Student: An aspartate sits among the helices at this site on a DUF2019 domain-containing protein from Hyphomicrobiales.

The target sequence is: MKRDEDLGALSSEEIVKRFEQLCIEQYDAMDREERGRVNRLVWRIHALEMELKSRPGDQRRLLRRFFGHSNMQVRLSAAHANLAIDYPAARREIQDIADSKWGPQCGDAGMTLINLDNGIYRPT

The starting minibinder is: SEEKFLKKIKNQFVTILFFQKFRLISSGQADKFPEVAEKFLKDLLPFVTGEEDIEILKKVFKKALEKALRQ

Here is the predicted structure of the unmutated complex.
Amino acid sequence: MKRDEDLGALSSEEIVKRFEQLCIEQYDAMDREERGRVNRLVWRIHALEMELKSRPGDQRRLLRRFFGHSNMQVRLSAAHANLAIDYPAARREIQDIADSKWGPQCGDAGMTLINLDNGIYRPT
Amino acid sequence: SEEKFLKKIKNQFVTILFFQKFRLISSGQADKFPEVAEKFLKDLLPFVTGEEDIEILKKVFKKALEKALRQ
């Protein structure tokens, strides 16, 4: 079996670029209602987040550059990845997405805010 | 048509529920997903007028939840 890549061998900047690319692909899959592709991308994006998290200083902070991104799935995914490390900024971004009324991302963002406030969702 | 409209609403519910489930799983809180799903439906109900429409929404939600739990 040939592995496409070893995430540990990639620079943080390469992982950040890959995160953006996969989130854009996920947005397209959601728009096309391709549920299997959305689900498989979730785990690939998660692996990138976890690699960044494992690096000194928690390199998920590099995803902050995607706040305000033109693609709403990139924007929302980056905000979620930062809830545990810069809560005020990430929460503000998620609030802005919820207020945008854009696609399924606004509903997803709104429910996240509710579950942060009621203590059900505890990001790490 | 009404059938297409209901399918579109179901697909939106499935999408939102999938991501909420994923975030709970990824944070070690998968056991909280039923509460999150119930809250989602509860927050939608005040915007629905008429008991017939409420029952339709509940049916659509139940199907979306079953799909989200399977994938």
């Amino acid at each position: 079996m040939k592995r496409d890549e070893d995430l540990g061998a990639l620079s943080s900047e390469e992982i950040v670029k890959r995160f953006e690319q996969l989130c854009i692909e996920q947005y397209d899959a959601m728009d096309r209602e391709e549920r299997g592709r959305v689900n498989r991308l979730v785990w690939r994006i998660h692996a990138l987040e976890m690699e960044l998290k494992s690096r000194p200083g928690d390199q998920r902070r590099l995803l902050r550059r995607f706040f305000g991104h033109s693609n709403m799935q990139v924007r929302l995914s980056a905000a979620h990845a930062n809830l545990a490390i810069d809560y005020p900024a990430a929460r503000r971004e998620i609030q802005d997405i919820a207020d945008s009324k854009w696609g399924p991302q606004c509903g997803d963002a709104g429910m996240t805010l509710i579950n942060l406030d009621n203590g059900i969702y505890r990001p790490t | 048509s009404e059938e297409k409209f209901l399918k579109k609403i179901k697909n939106q519910f499935v999408t939102i529920l999938f991501f909420q489930k994923f975030r709970l799983i990824s944070s070690g809180q998968a056991d909280k997903f039923p509460e999150v799903a119930e809250k989602f439906l509860k927050d939608l109900l005040p915007f629905v007028t008429g008991e017939e429409d409420i029952e339709i929404l509940k049916k659509v939600f139940k199907k979306a939840l079953e799909k989200a739990l399977r994938q």

Tutor: That is the target's Asp108, which faces the binder's first helix. Nothing here has been made or tested, so structures and outcomes alike are predictions. Mutations are always in the binder, and the residues they contact are the target's.

Student: Phe19 rests against Gln26, Met30, Val38 and Val42, and Lys32 against Ile120. Would F19Y+K32P help or hurt the interaction?

Tutor: Hurt, the prediction says. Tyr19 hydrogen-bonds to Gln26 but loses Val38, and Pro32 only grazes Ile120. Proline may unsettle helix 2, though either mutation could be responsible.

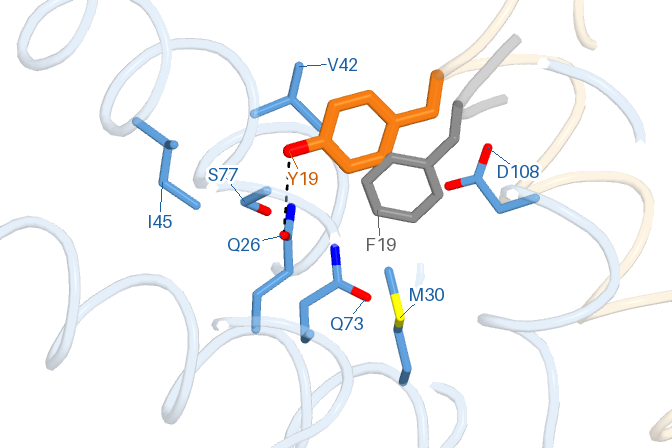
F19Y near target Gln26, Met30 and Val42, with the old side chain gray, the new orange and target residues blue. Dashes in these pictures mark polar contacts in a single prediction; the text counts only contacts that most of the models share.

Student: Gln20 hydrogen-bonds to Asp108 and Thr112, Phe22 lies against Val42, Trp43 and His46, and Arg23 salt-bridges Asp108. Should I prioritize Q20K+F22D+R23K?

Tutor: No, predicted binding falls sharply. No reliable pose emerges, perhaps because aromatic packing and a polar network are disturbed together.

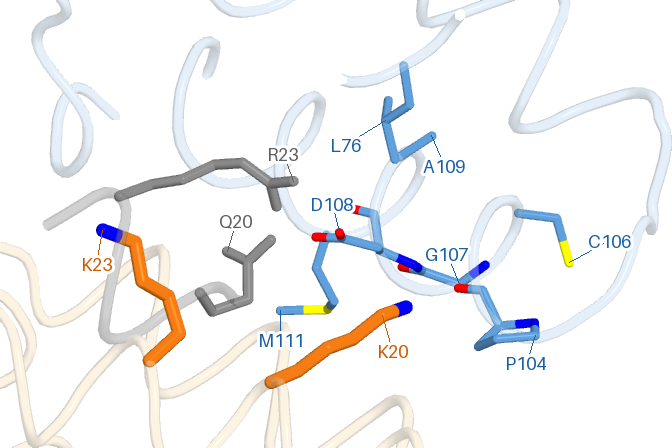
R23K and Q20K, overlaid on the earlier pose, near target Asp108 and Met111.

Student: Arg23 also touches His80 and Tyr121, while Gln29 hydrogen-bonds to the backbone of Ile120 and Arg122. What does R23L+Q29L do to affinity?

Tutor: It greatly lowers predicted affinity, leaving the binder's placement uncertain. Leucine side chains form neither salt bridges nor hydrogen bonds, a likely cause.

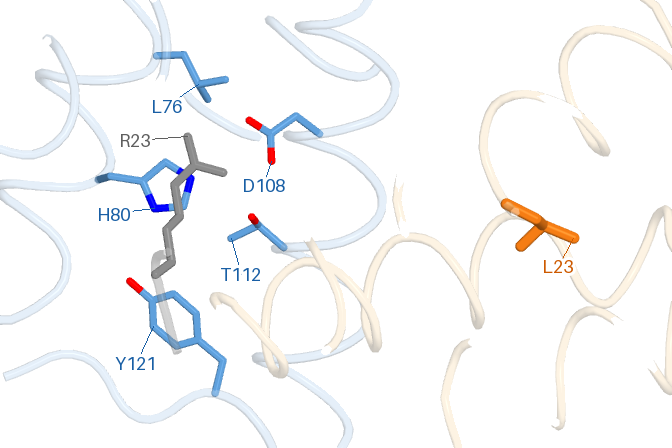
R23L, overlaid on the earlier pose, near target His80, Asp108 and Tyr121.

Student: True or false: Q20L+R23Q, replacing both partners of Asp108, would cost some binding.

Tutor: True, and the computed loss is large. The candidate has no convincing pose, plausibly because the target's carboxylate loses both a hydrogen-bond donor and its countercharge.

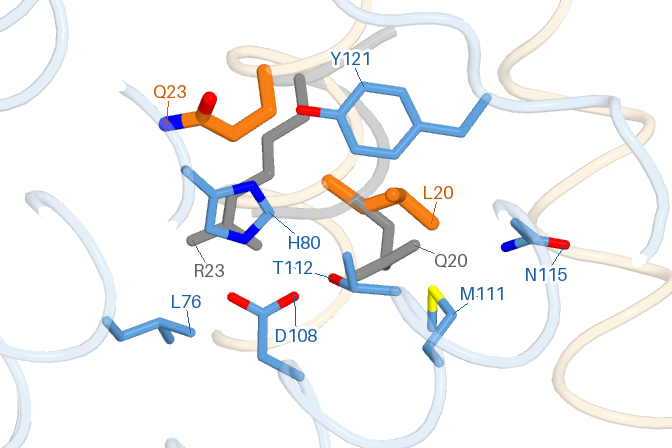
R23Q and Q20L near target His80, Asp108 and Thr112.

Student: Thr15 hydrogen-bonds to Arg35 and touches Pro104. Does T15N+Q20N, which also shortens Asp108's glutamine partner, disrupt association?

Tutor: No, modelled association improves, and this becomes the working design. Asn15 meets Met30, Asn20 still bonds to Asp108 and Thr112, and binder Leu17 gains Met111. The shorter amide may let helix 1 sit closer, but neither mutation is isolated.

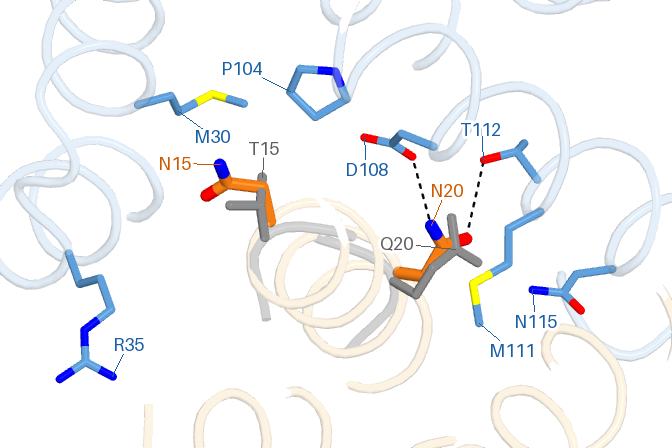
Q20N and T15N near target Met30, Arg35, Asp108 and Thr112.

Student: Val14 hardly reaches Arg35, while Val36 in helix 2 contacts Met111, Asn115 and Ile120. Would one anticipate V14L+V36G binding less well than the working design?

Tutor: No, better binding is expected, so both carry forward. Leu14 lies against Arg35, while Gly36 makes little contact. Leucine's reach may help, or glycine may make room for the target.

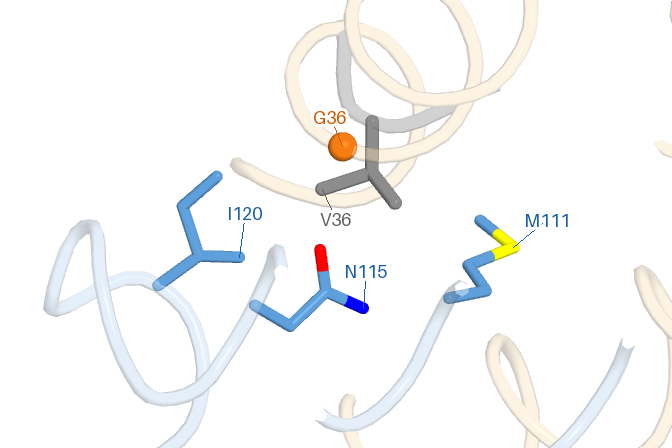
V36G near target Met111, Asn115 and Ile120.

Student: Leu24 touches Ile120 and Tyr121, and Glu35 also meets Ile120. Would L24E+E35I help or hurt?

Tutor: It is predicted to hurt badly, with no dependable pose. A charge at position 24 probably suits that hydrophobic patch poorly, though E35I may contribute.

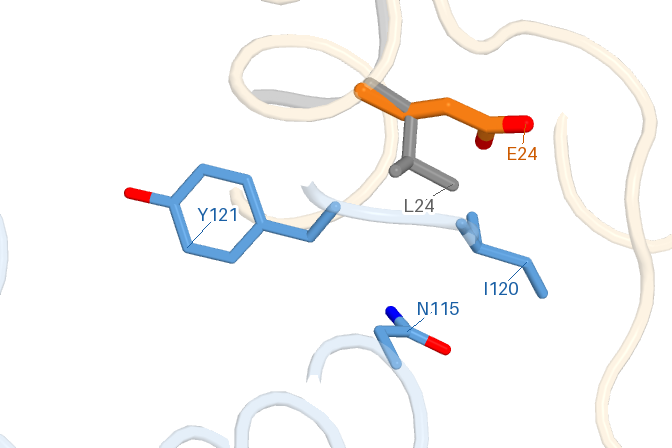
L24E near target Ile120 and Tyr121.

Student: Leu14 leans on Arg35, and Phe19 on the patch around Met30 and Val42. Is L14G+F19H worth prioritizing?

Tutor: No, computed binding drops steeply, and the pose is unresolved. Both mutations remove hydrophobic surface, and glycine may also loosen helix 1.

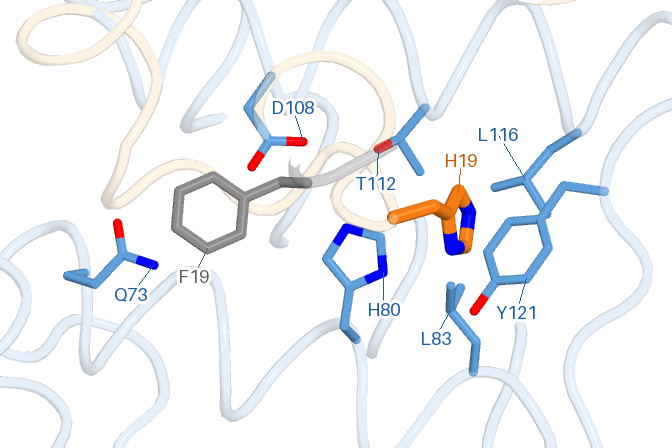
F19H, overlaid on the earlier pose, with target Gln73, His80 and Asp108.

Student: Phe22 covers Val42, Trp43 and His46, and Arg23 bonds to His80 and Asp108. What does F22S+R23K do to affinity?

Tutor: It lowers predicted affinity. Ser22 merely brushes Val42, Lys23 pairs with Glu49 instead of Asp108, and binder Phe19 shifts away from Met30. Lost aromatic bulk and the loss of arginine's branched, hydrogen-bonding tip may both matter.

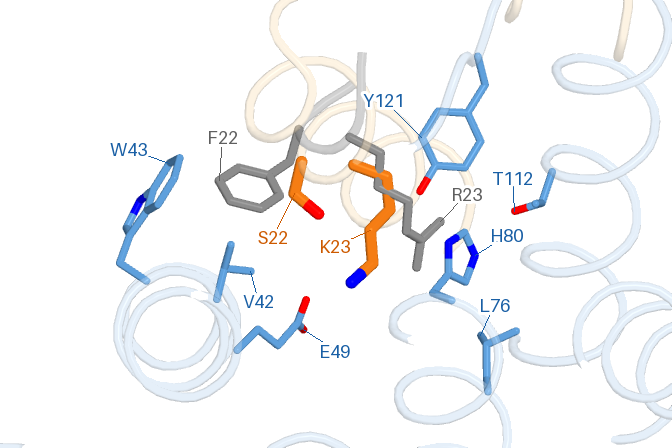
R23K and F22S near target Val42, Trp43, Glu49 and His80.

Student: Asn20 bonds to Asp108 and Thr112, Phe40 contacts Gly107, Met111 and Ile114, and loop residue Val48 skims Cys106 and Gly107. True or false: N20S+F40Y+V48L would cost binding.

Tutor: True, the modelled loss is large. Ser20 and Tyr40 keep only Met111, and Leu48 has no lasting contact. Serine may be too short for the hydrogen bonds, and tyrosine's hydroxyl may fit poorly against nonpolar neighbours.

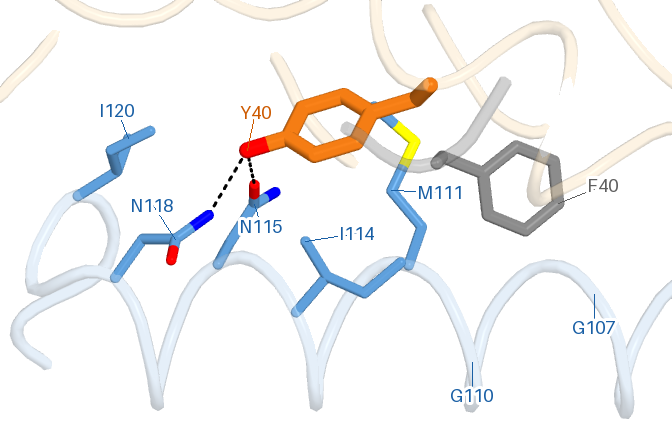
F40Y near target Gly107, Met111 and Ile114.

Student: Asn11 touches Glu33 and hydrogen-bonds to Arg35, while Arg70 in helix 3 has no regular partner. Does N11S+R70K disrupt association?

Tutor: No, predicted association is about the same, and the working design stays. Ser11 keeps Glu33 and a backbone hydrogen bond to Arg35, suggesting the side-chain bond is dispensable.

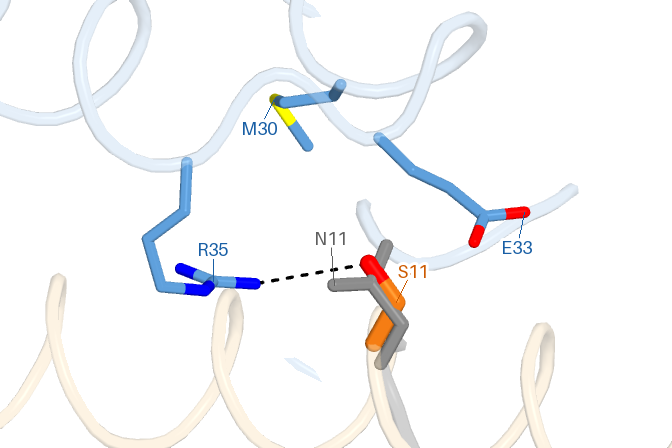
N11S near target Glu33 and Arg35.

Student: Asn20 engages Asp108 and Thr112, Gly36 lies near Met111, and Leu44 touches Gly110 and Ile114. Would one anticipate weaker binding from N20F+G36N+L44R?

Tutor: Yes, far weaker binding is expected. Phe20 meets Met111 and Asn115 without hydrogen bonds, and neither Asn36 nor Arg44 holds a contact. Losing the bonds at position 20 is one plausible cause.

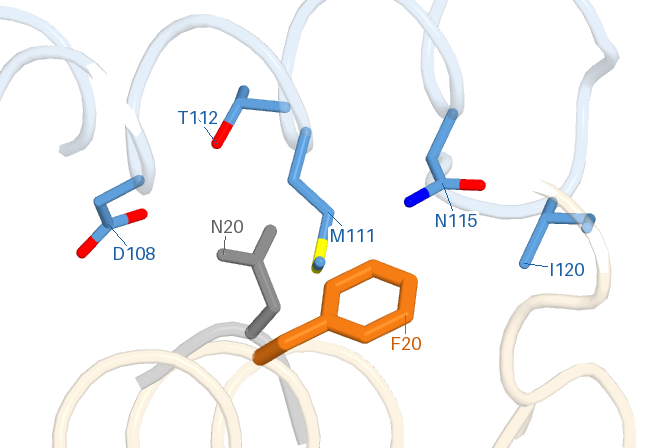
N20F near target Asp108, Met111 and Asn115.

Student: Asn15 now touches Met30 and bonds to Arg35, while Gly36 grazes Met111, Asn115 and Ile120. Would N15T+G36N help or hurt?

Tutor: Hurt, severely, in the prediction. Thr15 makes only faint contacts, Asn36 makes no stable ones, and binder Asn11 loses its bond to Arg35. Since the starting design accommodates threonine, Asn36 is suspect, but the effects aren't separated.

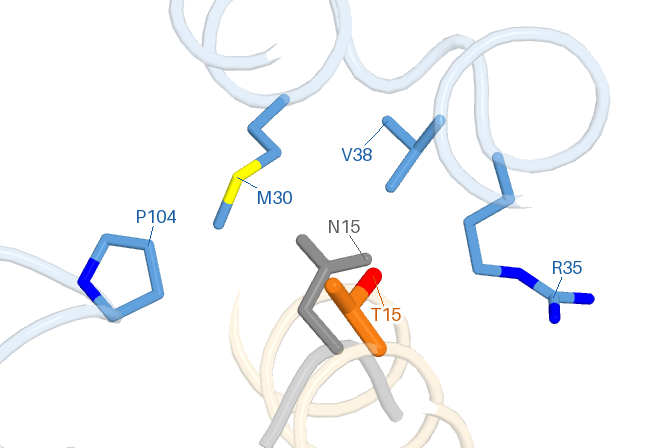
N15T near target Met30, Arg35 and Val38.

Student: Gln12 rests on Pro104, Ser26 scarcely reaches His46, and Ile54 in helix 3 is off the interface. Should I prioritize Q12D+S26E+I54K?

Tutor: Yes, predicted binding rises, making this the working design. Asp12 keeps Pro104, Glu26 hydrogen-bonds to His46, and binder Asp43 replaces Leu44 against Ile114. Glutamate's longer reach may explain the gain, though the mutations arrive together.

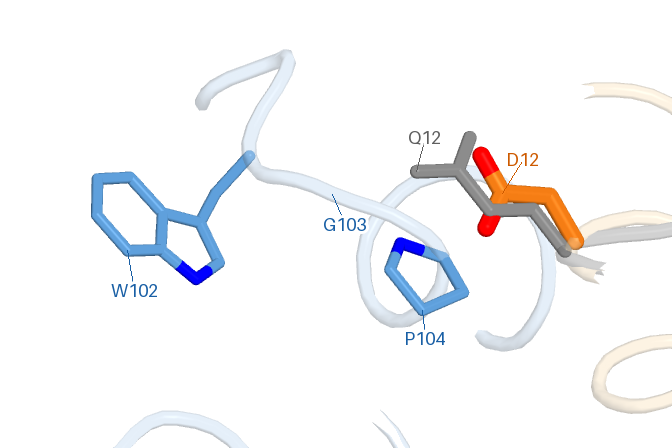
Q12D near target Trp102, Gly103 and Pro104.

Student: Lys7 brushes Glu33, Glu35 touches Ile120, and Ala68 has no consistent contact. What does K7R+E35K+A68V do to affinity?

Tutor: Nothing meaningful; computed affinity holds steady, and the candidate isn't adopted. Arg7 and Val68 don't engage the target. Lys35 still meets Ile120, suggesting that contact depends little on charge.

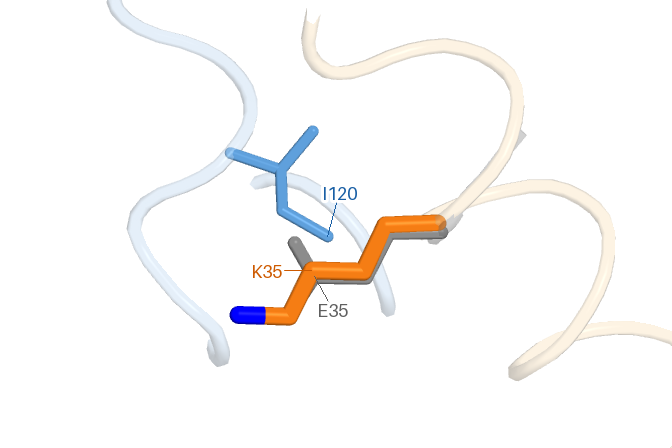
E35K beside target Ile120.

Student: Lys7 is near Glu33, and Asn11 contacts Glu33 and Arg35. True or false: K7R+N11S would cost binding.

Tutor: False; modelled binding is retained, and the working design stands. Arg7 only skims Glu33, while Ser11 has a backbone hydrogen bond to Arg35, which may suffice.

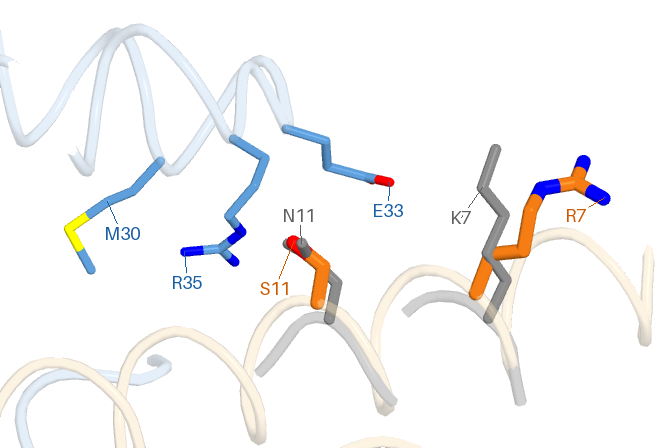
N11S and K7R near target Glu33 and Arg35.

Student: Does E2Q+N11S disrupt association, given that Glu2 lacks a partner and Asn11 meets Glu33 and Arg35?

Tutor: No, predicted association is essentially unaffected, and neither mutation is kept. Gln2 stays unengaged and Ser11 behaves as before, so both changes appear tolerated.

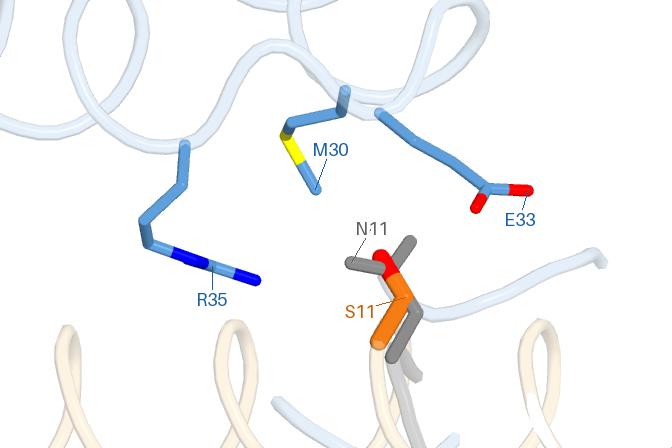
N11S with target Met30, Glu33 and Arg35.

Student: Which design is best overall?

Tutor: The one carrying Q12D+V14L+T15N+Q20N+S26E+V36G+I54K, predicted to bind far better than the start, with a confidently modelled interface.

Its sequence is: SEEKFLKKIKNDFLNILFFNKFRLIESGQADKFPEGAEKFLKDLLPFVTGEEDKEILKKVFKKALEKALRQ

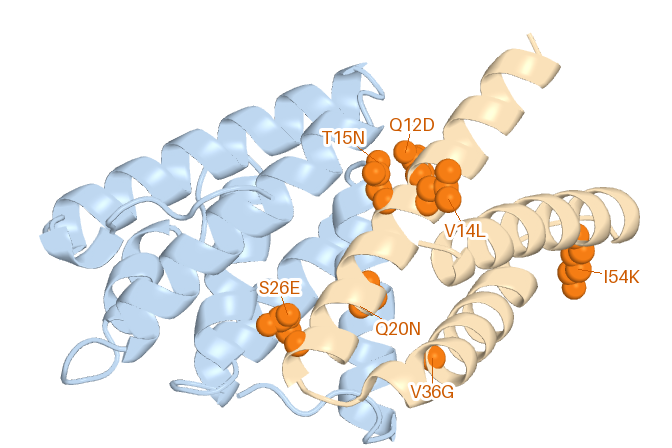
The final complex, with the target pale blue, the binder pale orange and side chains that differ from the start as orange spheres.

Student: What does this target want from a binder?

Tutor: The predictions favor a polar centre on helix 1, with Asn20 and Arg23 bonding to the target's Asp108 and Thr112. Around it they favor hydrophobic side chains: Phe19 against Met30 and Val42, Phe22 against Trp43, Leu24 against Ile120 and Tyr121, and, from helix 2, Phe40 against Met111.

At the edges, the favored combinations put Leu14 and Asn15 beside the target's Arg35, Glu26 within reach of His46, and glycine at binder position 36. Binder positions 2, 7, 11, 68 and 70 tolerate the mutations tried, and 35 accepts lysine.

Because every candidate combines mutations, these assignments are inferences. Still, the predictions argue against losing the amide at binder position 20 or the arginine at 23, making the hydrophobic anchors more polar, or placing proline at 32 or asparagine at 36.